The target is a phage tail assembly chaperone from Kaistia, possibly a single domain of it.

Target sequence: MKLANLKIDSARLEHGDWVGDIPGLGDIRLRVRGLGNDDYRRRQSELSAALPRHLRKEPAEQDKILNTLIVETLLEGWEKVEADDGKPLAFTRENVLAILSDPDMRAFSDGVIWAAGAVSERRKSDLDDDAGN

Starting nanobody, numbered sequentially along the chain: QVQLQESGGGLVQAGGSLRLSCAASAADITFFGMGWYRQAPGKERAAAAAAFSSGINAAADSVKGRFTISRDNAKNTVYLQMNSLKPEDTAVYYCAALDTFTSPRFYWGQGTQVTVSS

All structures and binding outcomes here are predicted by computation, and none has been measured.

## Variant 1: L98W

Tested in silico, L98W binds far less strongly than its parent, the starting nanobody. Leu98, in CDR3, packs against Ile113 and Trp114 on a target helix. Tryptophan keeps only Trp114, and the binder's Phe106 loses its own contact with that ring, although framework Ala47 gains one. The indole is probably too bulky for this shared space.

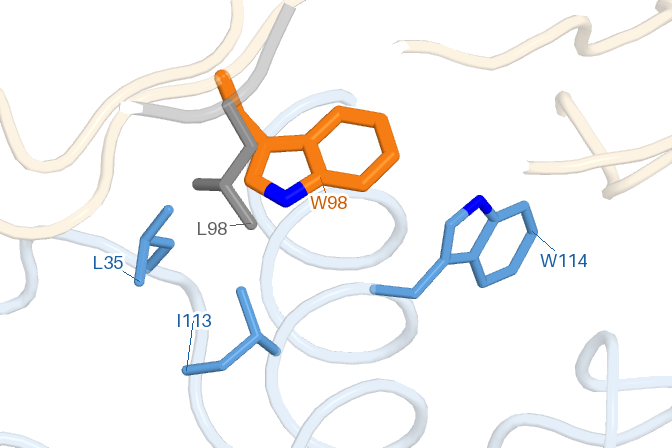
L98W beside target Leu35, Ile113 and Trp114, with the old side chain gray, the new one orange and the target blue. Here and below, any dashes link polar atoms that lie close in one sampled model; the text follows the consensus of the predictions, so the two can differ.

## Variant 2: F52R/F106D

The predicted effect of F52R/F106D is to weaken binding greatly. In the parent, CDR2 Phe52 lies against target Asp110 and Trp114, while CDR3 Phe106 covers Leu35, Ile113, Trp114 and Gly117. The variant cannot be placed reliably, so its contacts are unknown. Putting aspartate on that nonpolar patch would be costly, but either substitution could be responsible.

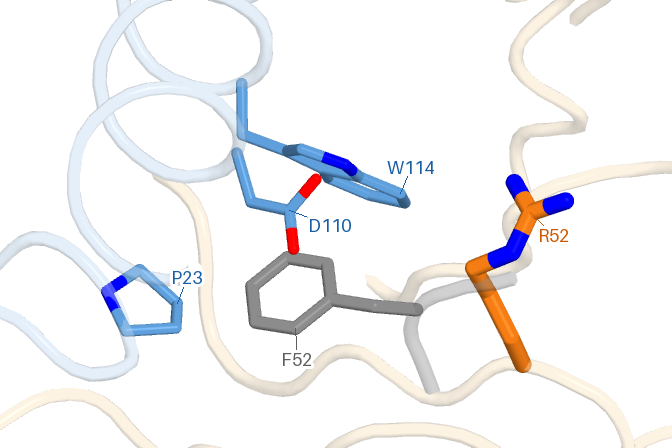
F52R near target Pro23, Asp110 and Trp114, with the variant overlaid on the earlier design's pose.

## Variant 3: F101S

Computed against the parent, F101S comes out positive for binding. CDR3 Phe101 offered only a backbone hydrogen bond to target Gln62, and serine makes no lasting contact. The gain appears next door, where the binder's Thr102 now hydrogen-bonds to Tyr40 and Gln44 and packs against Gln62. Removing the ring may let the loop settle better. This becomes the parent.

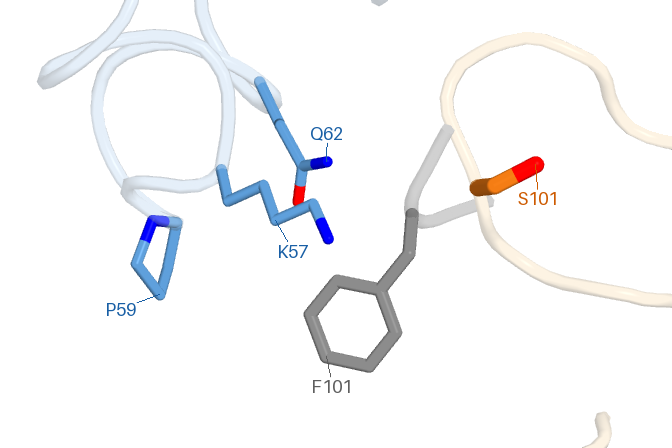
F101S near target Lys57, Pro59 and Gln62.

## Variant 4: F52W/L98N

In silico, the affinity of F52W/L98N declines relative to the parent. Trp52 touches the same target residues as phenylalanine, Asp110 and Trp114. Asn98, however, only grazes Ile113, where leucine packed against both Ile113 and Trp114. That lost nonpolar packing is a plausible cause, though the substitutions are not separated, and a new backbone bond from binder Ala59 to target Gly24 does not compensate.

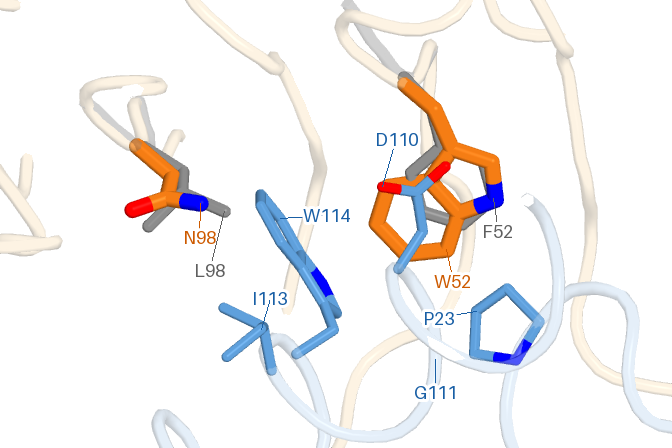
F52W/L98N with target Pro23, Asp110, Ile113 and Trp114.

## Variant 5: G33Y/L98F

G33Y/L98F is predicted to underperform the parent by a wide margin. In CDR1, Gly33 hardly reaches target Trp114, whereas tyrosine hydrogen-bonds to Asp110. Phe98 keeps Ile113 and trades Trp114 for Leu35. Meanwhile the binder's Thr102 loses Tyr40, Gln62 and Ile65, suggesting that the added bulk displaces CDR3.

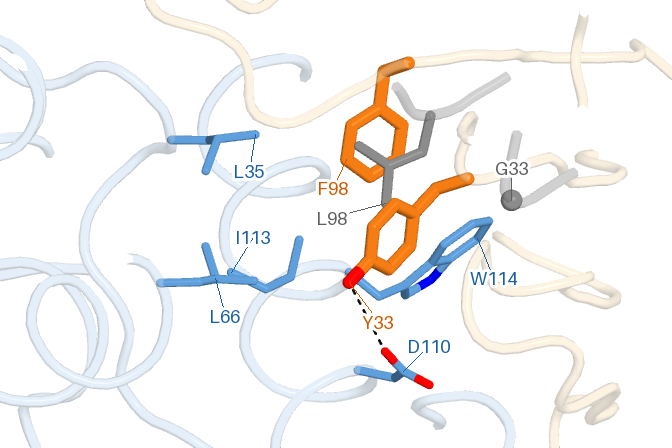
G33Y/L98F with target Leu35, Asp110, Ile113 and Trp114.

## Variant 6: G33I/F52M

If G33I/F52M is introduced, the computed verdict is severe impairment. Ile33 gains packing against target Trp114, while Met52 gives up that ring and keeps Asp110. Farther away, framework Glu44 and Arg45 lose their packing against Arg122 and Glu121. The local exchange looks modest, so the harm may come from a shift of the whole nanobody.

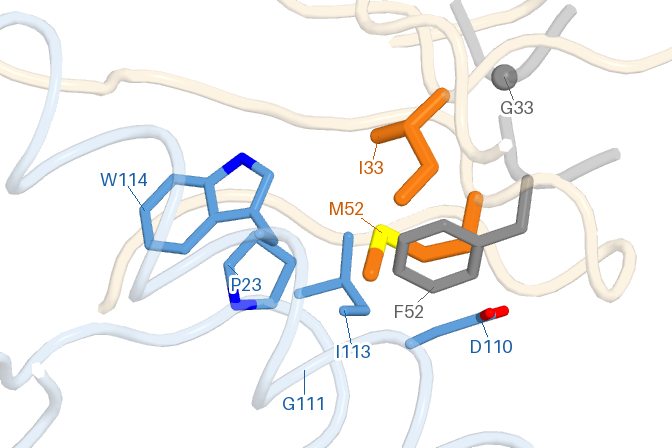
G33I/F52M with target Pro23, Asp110, Ile113 and Trp114.

## Variant 7: T100I

The T100I variant is predicted to bind about as strongly as the parent. CDR3 Thr100 has no persistent partner, and isoleucine merely brushes target Leu66 and Asp110. It apparently buries too little surface to matter in this setting, and the F101S parent stays.

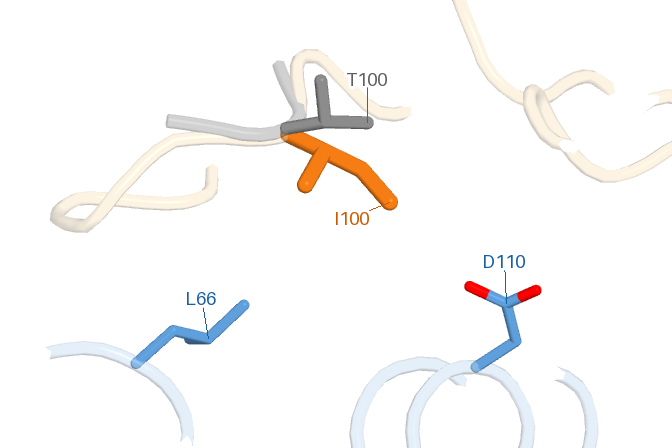
T100I near target Leu66 and Asp110.

## Variant 8: G33E/T102S

What G33E/T102S does to modelled binding is weaken it. Glu33 brings a negative charge close to target Asp110. In CDR3, Thr102 hydrogen-bonded to Tyr40 and Gln44 and packed against Gln62 and Ile65; serine, a methyl group smaller, manages only a backbone bond to Gln44. Both repulsion and lost packing could contribute.

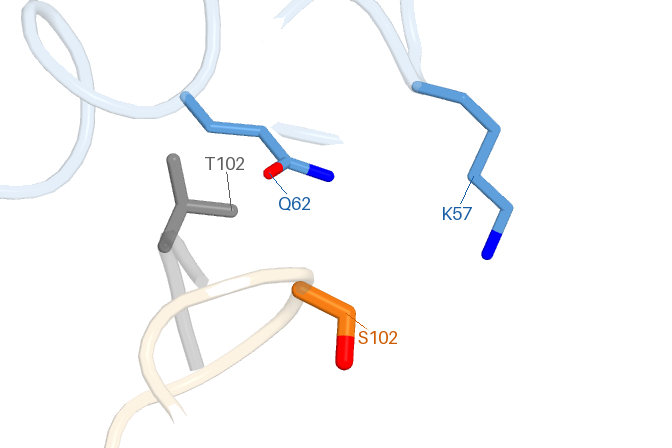
T102S near target Lys57 and Gln62, with the old binder overlaid on the new pose.

## Variant 9: G33A/F52N

For G33A/F52N, the computed comparison with the parent is positive. The methyl of Ala33 packs against target Trp114, which glycine scarcely reached. Asn52 leaves that ring but hydrogen-bonds to Asp110, a natural partner for an amide. Binder Ala59 gains a backbone bond to Gly24, while Thr102 loses its bonds to Tyr40 and Gln44. The substitutions seem to divide the nonpolar and polar work between them, and both enter the new parent.

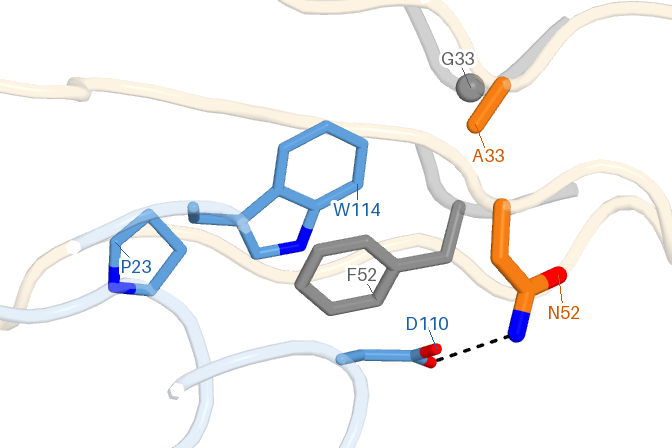
G33A/F52N with target Pro23, Asp110 and Trp114.

## Variant 10: A50G/P104A

The predicted affinity of A50G/P104A falls far below the parent's. CDR2 Ala50 rests against target Trp114, and CDR3 Pro104 against Tyr40. No dependable pose emerges for the variant. Both substitutions remove nonpolar surface and loosen the backbone, and either effect might explain the loss.

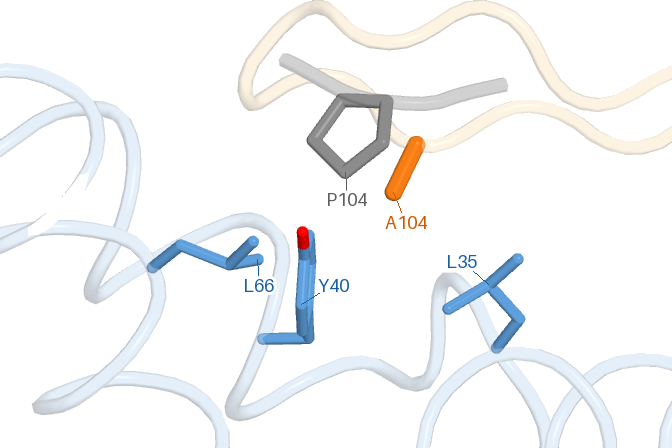
P104A near target Leu35, Tyr40 and Leu66.

## Variant 11: T100I/S101L

In the calculations, T100I/S101L outperforms the parent. Thr100 and Ser101 made almost no contact. Ile100 now packs against target Gln62, Leu66 and Leu69, and Leu101 against Leu51, Arg56, Gln62 and Ile65, while their backbones hydrogen-bond to Gln44 and Ser48 respectively. Binder Phe31 also reaches Lys57, though Leu98 slackens against Ile113.

The aliphatic pair appears to seat CDR3 on a largely hydrophobic helical surface. T100I alone was neutral in an earlier parent, so it may depend on Leu101, but leucine is never tested alone. Both are carried forward.

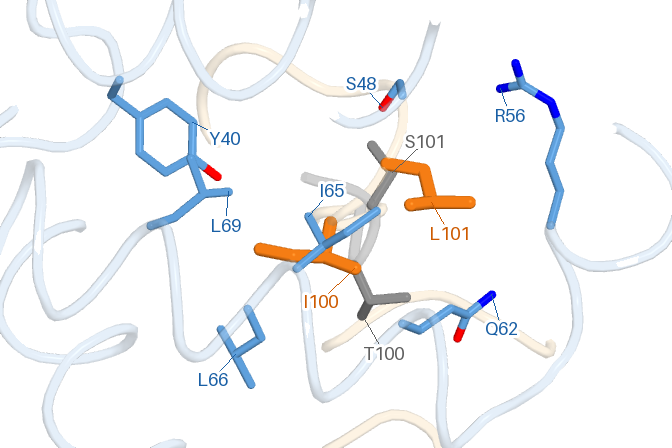
T100I/S101L with target Ser48, Arg56, Gln62, Ile65, Leu66 and Leu69, the old binder overlaid on the new pose.

## Variant 12: F31L/L98Q

With F31L/L98Q introduced, the expected result is a large impairment. CDR1 Phe31 packs against target Lys57, and Leu98 now only skims Leu35, Tyr40 and Ile113. The variant's placement is too uncertain to read contacts from. Glutamine may be unwelcome in those nonpolar surroundings, but the lost ring could matter too.

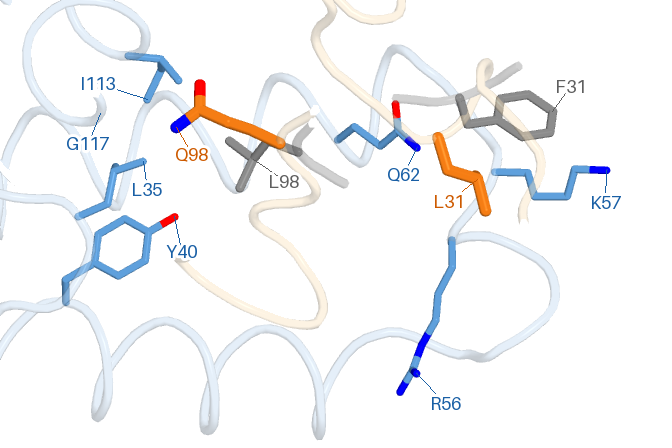
F31L/L98Q with target Leu35, Tyr40, Lys57 and Ile113.

## Variant 13: L98A/F106Y

Modelling has L98A/F106Y binding less strongly than the parent. Ala98 loses even leucine's light contacts. Tyr106 retains target Leu35 and Gly117 but not Ile113 or Trp114. Elsewhere, binder Phe31, Ala33 and Ile100 lose Lys57, Trp114 and Leu69 respectively. Such scattered losses would fit Leu98 propping up the loops, although the new hydroxyl may also disturb them.

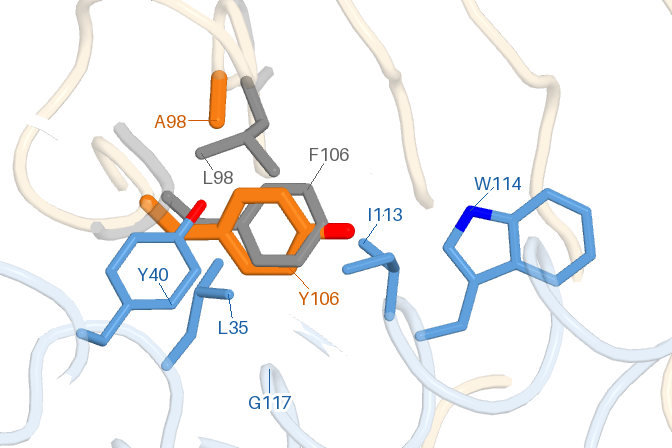
L98A/F106Y with target Leu35, Tyr40, Ile113, Trp114 and Gly117.

## Variant 14: F106L

F106L leaves predicted binding essentially as it is. Leucine keeps target Leu35 and Gly117 and gives up Ile113 and Trp114. Framework Tyr37 picks up packing against Trp114, and Pro104 loses a backbone bond to Gly36. Tyr106 shed the same contacts, so their loss alone probably does not explain the previous variant's decline. The parent keeps Phe106.

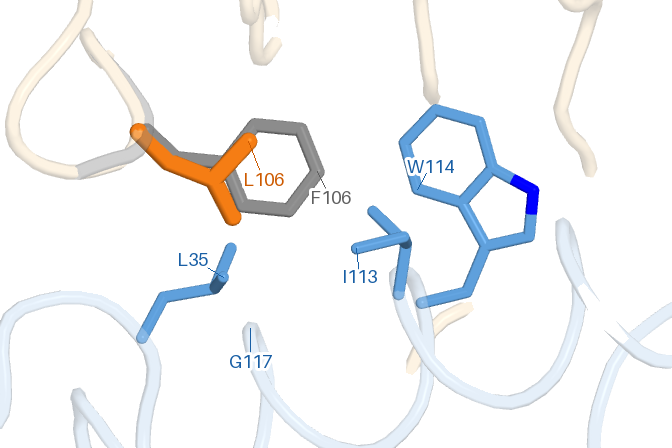
F106L with target Leu35, Ile113, Trp114 and Gly117.

## Variant 15: N52Y

Computed against the parent, N52Y is strongly negative for binding. Tyrosine gives up asparagine's hydrogen bond to target Asp110, bonds instead to the Pro23 backbone, and packs against Pro23, Asp110 and Trp114. Binder Ser54 takes over bonding to Asp110, but Ala59 loses Gly24, Tyr37 loses Gly117 and Phe31 loses Lys57. Since phenylalanine was accommodated here earlier, size alone is an incomplete explanation; the hydroxyl, or the changed surroundings, may shift the binder.

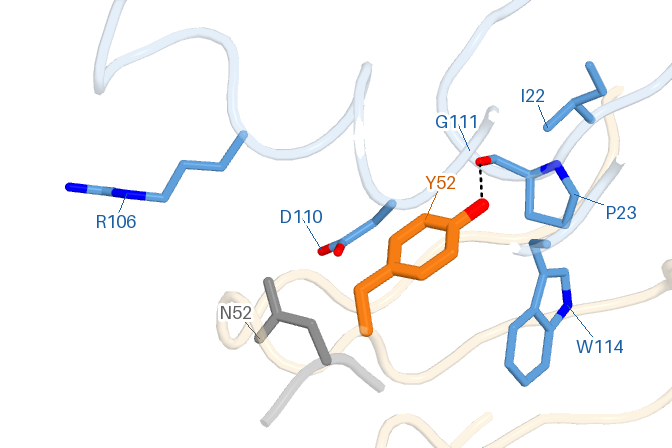
N52Y with target Pro23, Arg106, Asp110 and Trp114.

## What the target wants

The best design is variant 11, which carries G33A/F52N/T100I/F101L relative to the start. Its interface is modelled confidently, and its predicted binding is far better than the starting nanobody's.

Final sequence: QVQLQESGGGLVQAGGSLRLSCAASAADITFFAMGWYRQAPGKERAAAAAANSSGINAAADSVKGRFTISRDNAKNTVYLQMNSLKPEDTAVYYCAALDILTSPRFYWGQGTQVTVSS

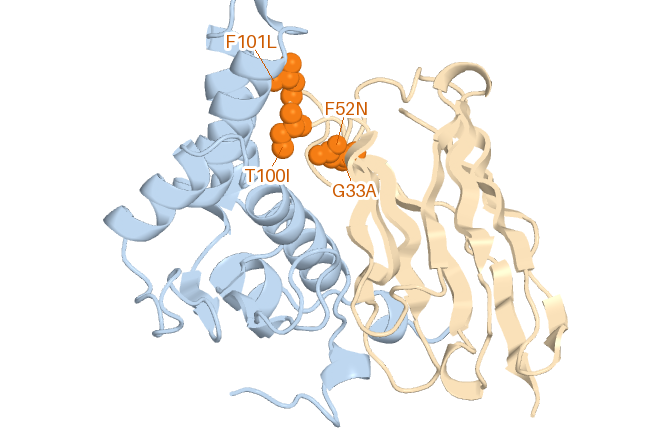
The final complex, with the target pale blue, the binder pale orange and side chains that differ from the start as orange spheres.

The predictions favor compact nonpolar side chains around the target helix bearing Trp114: alanine at binder positions 33 and 50, leucine at 98, and phenylalanine or leucine at 106. They favor asparagine at 52, facing Asp110, when paired with Ala33. At the CDR3 tip they favor Ile100 and Leu101 together, against target Leu51, Ile65, Leu66 and Leu69, with Pro104 and CDR1 Phe31 retained.

The framework supplies contacts that no substitution tests. Binder Glu44 forms salt bridges with Arg12 and Arg122, Arg45 and Trp108 engage Glu121, Tyr37 bonds to the Trp114 backbone, and residues 60 to 62 meet the loop around Asp21.

The clearest things to avoid are tryptophan at 98 and tyrosine in place of Asn52, each sharply unfavorable alone in the models. Paired substitutions also argue, less directly, against other replacements of Leu98, bulk or negative charge at 33, aspartate at 106, and trimming Ala50 or Pro104. A new local contact is no guarantee of better predicted binding, especially when contacts elsewhere give way.